# Reshaping a nanobody against the flagellar assembly factor FliW

The starting design is a 121-residue nanobody with no confidently predicted position on its target, FliW from Aneurinibacillus. Structures and binding changes alike come from computational prediction, and none is measured.

Target sequence: MMRTLQTSLFGEITYSTEEIYVFEEGIPGFSNLKEFIFLKVEDSPFTVMHAVAEDTYFFLIDPFERYGKYEFSLNQSAREKLGAEKREDILCYAIVVLREPLMDSTANLSAPIIINRETRRGLQFILEQSPYSVRTPLFRVEKTAEQEAEKR

Starting nanobody: QVQLVESGGGLVQAGGSLRLSCAASGFTGTILSMRWYRQAPGKEREWVAAIYVFEDKTYYADSVKGRFTISRDNAKNTVYLQMNSLKPEDTAVYYCNVRVLFPPSGQYDYWGQGTQVTVSA

Folding the sequences together gives this model.
Amino acid sequence: MMRTLQTSLFGEITYSTEEIYVFEEGIPGFSNLKEFIFLKVEDSPFTVMHAVAEDTYFFLIDPFERYGKYEFSLNQSAREKLGAEKREDILCYAIVVLREPLMDSTANLSAPIIINRETRRGLQFILEQSPYSVRTPLFRVEKTAEQEAEKR
Amino acid sequence: QVQLVESGGGLVQAGGSLRLSCAASGFTGTILSMRWYRQAPGKEREWVAAIYVFEDKTYYADSVKGRFTISRDNAKNTVYLQMNSLKPEDTAVYYCNVRVLFPPSGQYDYWGQGTQVTVSA
Repeated sequence: MMRTLQTSLFGEITYSTEEIYVFEEGIPGFSNLKEFIFLKVEDSPFTVMHAVAEDTYFFLIDPFERYGKYEFSLNQSAREKLGAEKREDILCYAIVVLREPLMDSTANLSAPIIINRETRRGLQFILEQSPYSVRTPLFRVEKTAEQEAEKR
Repeated sequence: QVQLVESGGGLVQAGGSLRLSCAASGFTGTILSMRWYRQAPGKEREWVAAIYVFEDKTYYADSVKGRFTISRDNAKNTVYLQMNSLKPEDTAVYYCNVRVLFPPSGQYDYWGQGTQVTVSA
């Protein structure tokens, strides 16, 4: 079944109800938003998770592609909420805040978005006692090659 | 208000080099890619090169690969096209294009007014 959504970011879009991911508990700070669609942004590494009920959205990136040593384990509660049976069905994203200037943009690595493409369920998973920041630089922090090469 | 200003065109002998610049300003959205196109008289506009901002990757049309290099200044929204080993068939108006993501239109292409490149035999 096809629906339309008025978005500030994309104008009017059309989507299938089969594309909806259900976040039964919503997102922290947005507990009333429970249904989202995931839209690729062409020419970029971004995906947008967009609420179906209103014009609210979040920019996402794949943190494993961007940050080589990013890792965590889902607890049993999260796996049950997602209906997770196969690792290959689990997709992970980090919420990005795009800033002006663009070099100041950040990713939230301490609370990834997790979805199961088989069950169409999702949640934001808070990493307890993790080394990861809510404001990790999206672009490499500028340290000059000379400063990095200063050894001894 | 979005503004794209190309410069660096001109007349050059075959085998010569030129460097084109395009300074982009007035964007309130997120720049996704910066591109060069060219249009020779009586022909359709054709893509020449692109740089994808977040991936920091470059792409080239087969006809210019190995001769042209696209680059950008990370701190300035400025894109360059270094054109080496120029041939008469490179003669065209070269256009800068910037693709931006911002409300309400989503993705949006902006075009400069073009700069003439003429390569004499």

Residues are numbered sequentially along each chain, without an antibody numbering scheme. Each variant is built on the best design so far, called the parent.

## Glu55→Asp

This substitution shortens an acidic side chain in CDR2, whose contacts are unknown while the parent lacks a reliable pose. If it goes ahead, the parent is predicted to remain the better binder. The variant has no reliable pose either, so the structures offer no explanation. Glu55 stays.

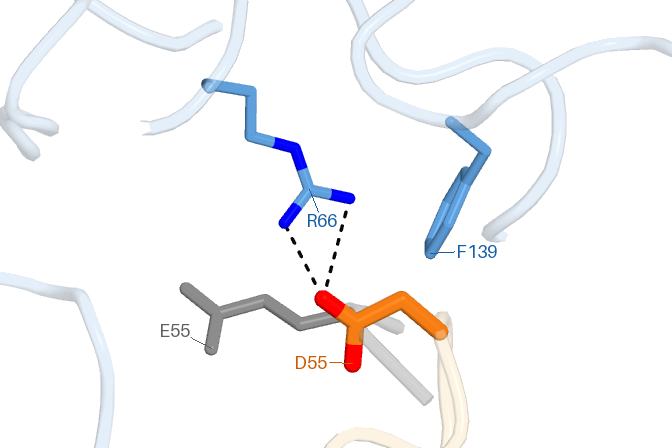
Glu55→Asp near target Arg66 and Phe139, with the old binder laid onto the new pose, the old side chain gray, the new one orange and target residues blue. Dashes in these pictures mark polar contacts in a single prediction; the description keeps to bonds found in a majority of the models.

## Gln107→Ile

Polar Gln107, in CDR3, likewise has no contacts we can trust. Once it becomes isoleucine, the predicted interaction is strengthened, and this variant becomes the parent. A pose emerges in which Ile107 rests against target Phe10 and forms a backbone-to-backbone hydrogen bond with target Leu9. A hydrophobic, β-branched residue probably suits this greasy loop and favors an extended backbone for pairing.

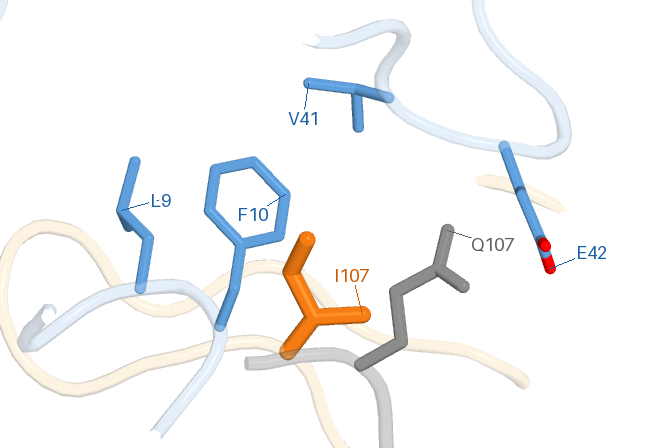
Gln107→Ile with target Leu9, Phe10, Val41 and Glu42.

## Tyr52→Ser

Tyr52, in CDR2, lies against target Asp43 and hydrogen-bonds to it. The binder with serine here is expected to bind less avidly than the parent, so tyrosine is kept. The pose becomes uncertain again. Serine retains a hydroxyl, but presumably lacks the reach and packing surface of the ring.

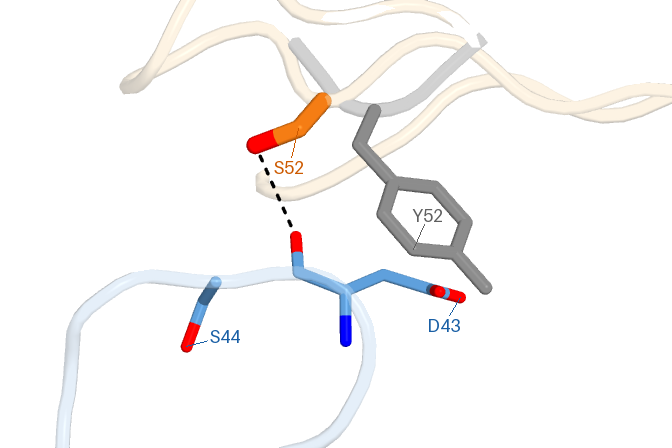
Tyr52→Ser with target Asp43 and Ser44.

## Asp56→Asn

Asp56, also in CDR2, makes no consistent contact with FliW. Benchmarked against the parent, the asparagine variant ranks about equally for predicted binding and is not adopted. Asn56 finds no lasting partner either, suggesting that this charge matters little.

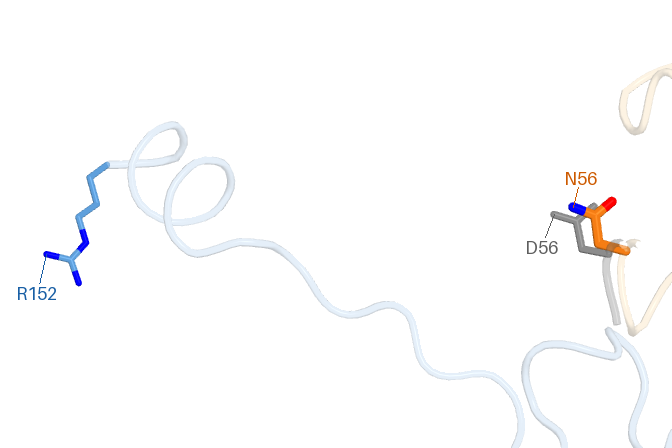
Asp56→Asn with target Arg152.

## Pro103→Leu

Pro103, in CDR3, sits against Phe59 on a target strand. The computed binding outcome for leucine is a gain over the parent, and it is carried forward. Leu103 meets the same ring, so no new partner explains the result. A larger hydrophobic side chain may fit better, or removing proline may let the loop relax.

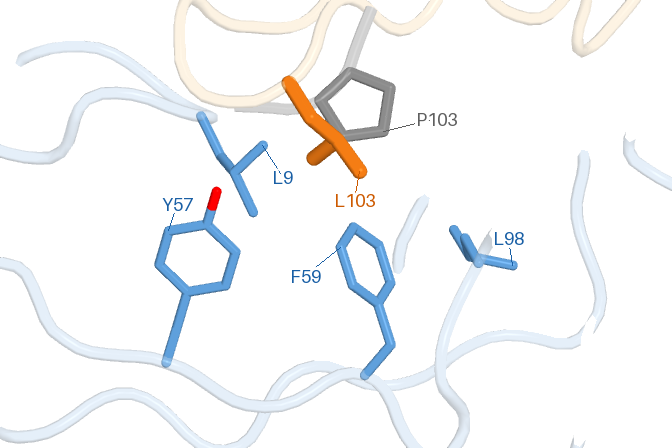
Pro103→Leu with target Leu9, Tyr57, Phe59 and Leu98.

## Glu55→Asp

In the current parent, the nanobody's Glu55 grazes target Pro45. With aspartate in its place, the parent is predicted to be the better binder, and it is retained. Asp55 has no steady contact, so the extra methylene of glutamate may be what reaches the proline.

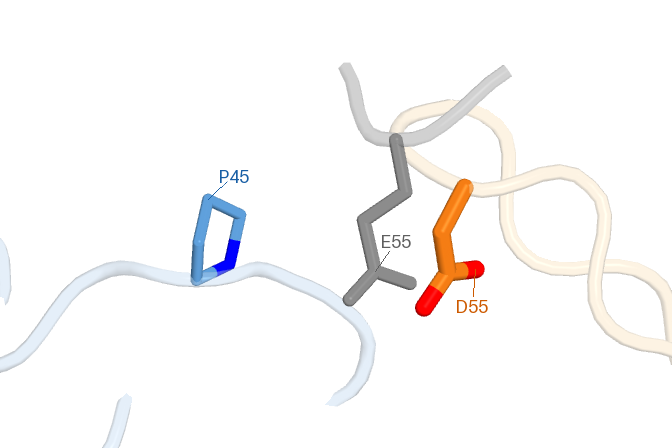
Glu55→Asp with target Pro45.

## Tyr52→Ser

The parent, now carrying Leu103, still has Tyr52 leaning on and hydrogen-bonding to target Asp43. Once serine is introduced, the modelled interaction is undermined, and the substitution is dropped. Ser52 still touches Asp43, but bonds to its backbone. Meanwhile, the nanobody's Ser33 loses its hydrogen bond to Asp43 and the nanobody's Arg99 loses its salt bridge. Tyrosine therefore seems to hold the aspartate where its other partners can reach it.

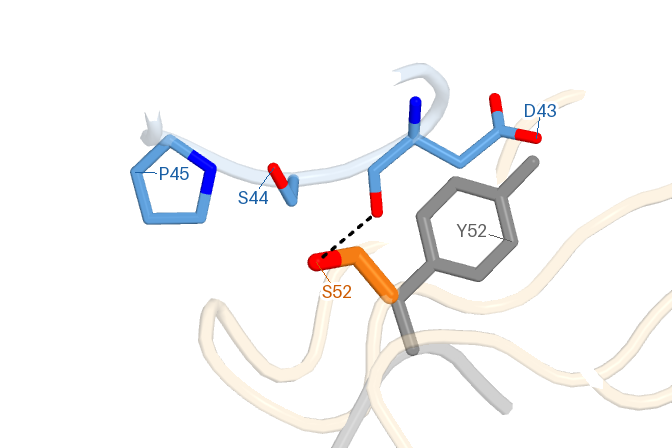
Tyr52→Ser with target Asp43, Ser44 and Pro45.

## Arg35→Lys

Arg35, in CDR1, forms a salt bridge with target Asp43. The lysine variant should, by prediction, bind more avidly, and it takes over as parent. The salt bridge persists, so the contacts alone don't explain the gain. A compact ammonium group may fit more easily than guanidinium among the side chains surrounding the carboxylate.

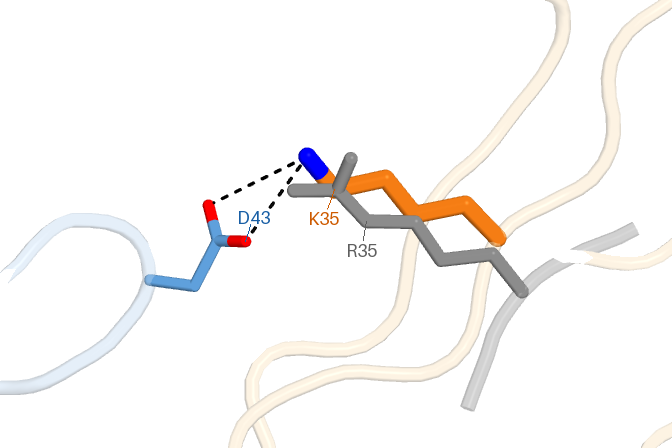
Arg35→Lys with target Asp43.

## Phe54→Leu + Gly106→Leu

Phe54, in CDR2, nestles against target Pro45, Phe46, Leu102 and Phe139, while Gly106, in CDR3, just brushes target Ser8 and Leu9. The double variant ranks far below the parent for predicted binding and is discarded. It has no dependable pose. Leucine might fit the hydrophobic patch poorly at 54, or crowd the loop at 106, but the pair doesn't tell us which.

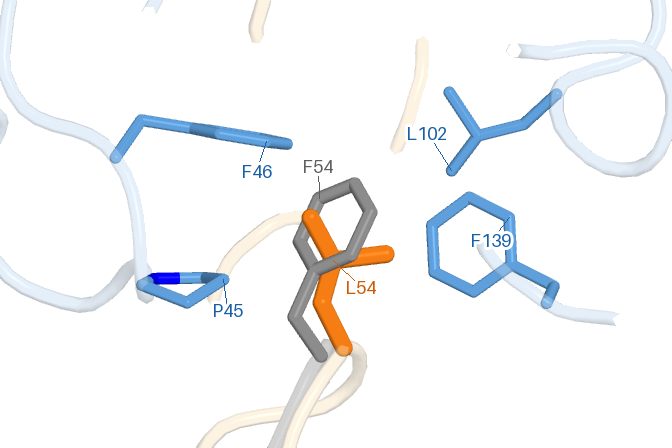
Phe54→Leu with target Pro45, Phe46, Leu102 and Phe139.

## Tyr52→Ser

With Lys35 in place, the nanobody's Tyr52 keeps its packing and hydrogen bond with target Asp43. The predicted outcome for serine on this background is a large loss of binding, so tyrosine stays. Ser52 hardly reaches Asp43 and makes no hydrogen bond, again suggesting that a hydroxyl is useful here only on a long enough side chain.

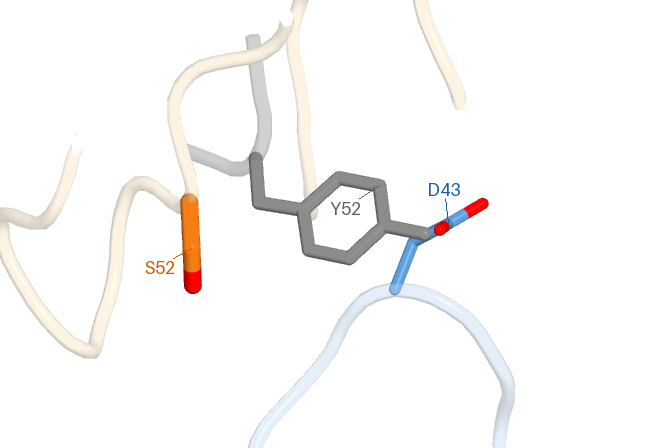
Tyr52→Ser with target Asp43.

## Leu32→Asp

Leu32, in CDR1, lightly touches the target loop from Val41 to Ser44. If it becomes aspartate, the parent is predicted to be much the better binder, and it remains in place. The variant cannot be positioned with confidence. Repulsion is a likely cause, since the new carboxylate would lie near target Glu42 and Asp43.

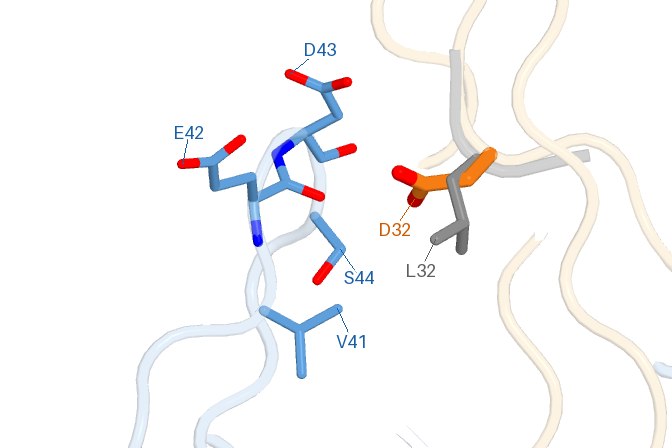
Leu32→Asp, with the variant laid onto the earlier design's pose, beside target Val41, Glu42, Asp43 and Ser44.

## Leu32→Met

The same leucine, skimming target Val41 to Ser44, is now exchanged for a flexible, unbranched side chain. The predicted interaction is roughly preserved, and the parent keeps leucine. Met32 makes the same glancing contacts, and the nanobody's Phe54 additionally meets target Ser44. Being uncharged and hydrophobic apparently matters more here than exact shape.

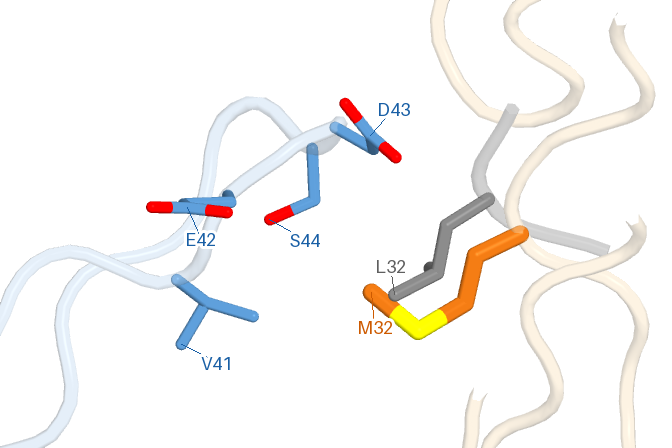
Leu32→Met with target Val41, Glu42, Asp43 and Ser44.

## Phe54→Val

The nanobody's Phe54, bedded against target Pro45, Phe46, Leu102 and Phe139, is this time changed alone. The valine variant is expected to bind more avidly and becomes the parent. Val54 gives up Leu102 but keeps the rest of the patch, and neighboring Glu55 now rests properly against target Pro45. The smaller residue may let CDR2 settle closer. A ring seems unnecessary, although this doesn't resolve the earlier double substitution.

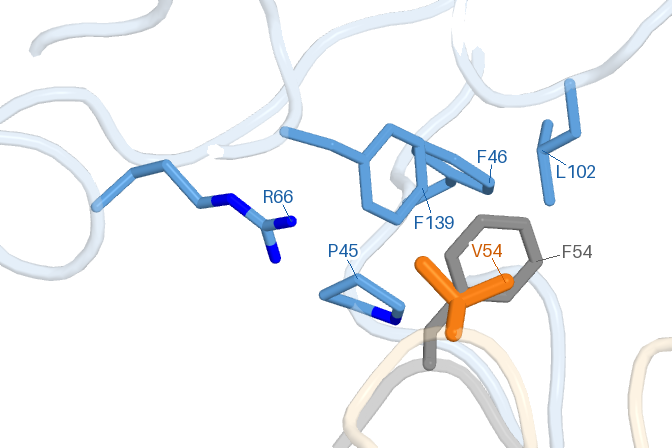
Phe54→Val with target Pro45, Phe46, Arg66, Leu102 and Phe139.

## Leu101→Thr

Leu101, in CDR3, presses against target Phe59. Benchmarked against the parent, the threonine variant ranks far lower for predicted binding and is set aside. No convincing pose survives. Shorter and more polar, threonine probably cannot cover the aromatic ring, which points to Leu101 as a hydrophobic anchor.

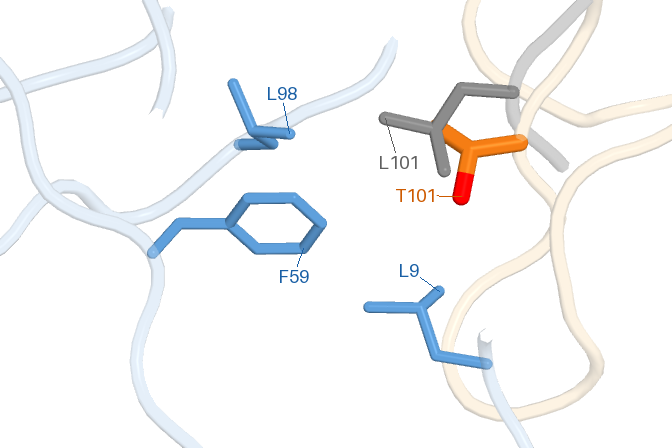
Leu101→Thr with target Leu9, Phe59 and Leu98.

## Thr30→Ile + Pro104→Gly

Thr30, in CDR1, contacts target Leu102, and Pro104, in CDR3, makes a backbone hydrogen bond to target Ser8. The computed binding outcome for the pair is a gain, and both are carried forward.

Ile30 lies against target Glu100 as well as Leu102, while Gly104 has no stable contact. The nanobody's Leu103 leaves target Phe59 and picks up target Arg99, and its Ile107 now also packs against target Leu9. Isoleucine may add useful hydrophobic surface, and glycine may free CDR3 to rearrange, but neither can be credited alone.

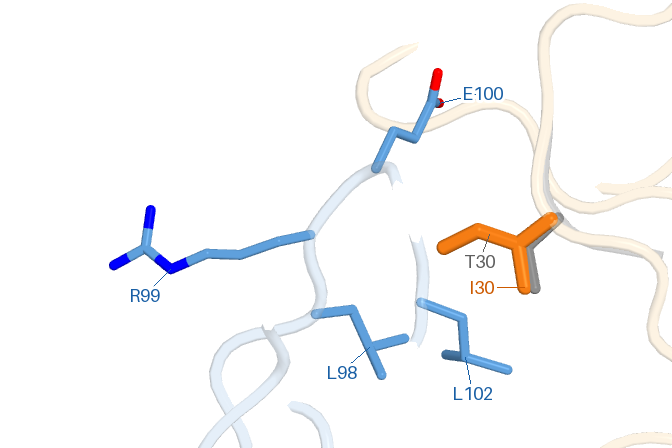
Thr30→Ile with target Leu98, Arg99, Glu100 and Leu102.

## Ser105→Asn

Ser105, in CDR3, has only a fleeting contact with target Ser8. With asparagine, the parent is predicted to be about matched as a binder, so serine is retained. Asn105 brushes target Ser8 and Leu9, consistent with a peripheral position that accepts either polar residue.

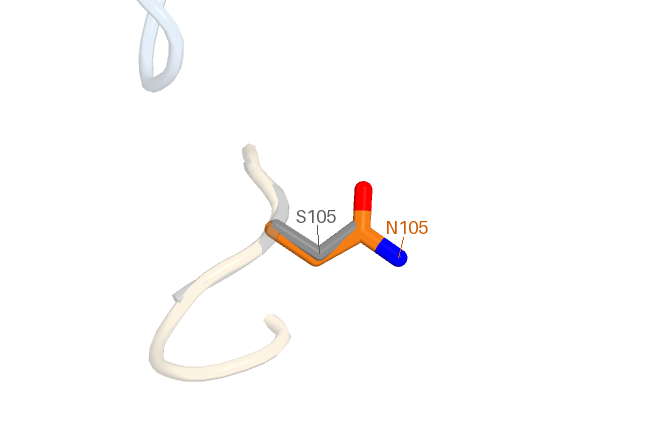
Ser105→Asn, with no target residue close enough to be drawn.

## The resulting design

The best design carries Thr30→Ile + Arg35→Lys + Phe54→Val + Pro103→Leu + Pro104→Gly + Gln107→Ile. It is predicted to bind far better than the start, with a confidently modelled interface.

Final nanobody: QVQLVESGGGLVQAGGSLRLSCAASGFTGIILSMKWYRQAPGKEREWVAAIYVVEDKTYYADSVKGRFTISRDNAKNTVYLQMNSLKPEDTAVYYCNVRVLFLGSGIYDYWGQGTQVTVSA

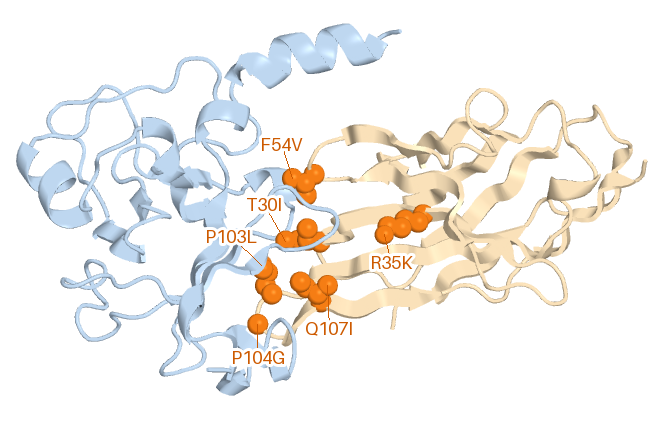
The whole final complex, with the target pale blue, the binder pale orange and side chains that differ from the start as orange spheres.

## What FliW asks of a binder

The predictions favor a polar cradle for target Asp43, with hydrogen bonds from the nanobody's Ser33 and Tyr52 and salt bridges from its Lys35 and Arg99. Lysine is preferred to arginine at 35, while Ser33 and Arg99 remain untested by substitution.

Around that center, they favor aliphatic side chains. Val54 covers target Pro45, Phe46 and Phe139, with Glu55 alongside, and Leu101 covers target Phe59. Ile107 meets target Leu9 and Phe10 while pairing with the Leu9 backbone. Leu103 lies along target Leu98 to Glu100, and Ile30, tested only together with Gly104, meets target Glu100 and Leu102.

The predictions argue against serine at binder position 52, aspartate at 32 or 55, threonine at 101, and leucines at 54 and 106 together. Methionine at 32 and asparagine at 56 or 105 appear tolerated, with no clear predicted benefit.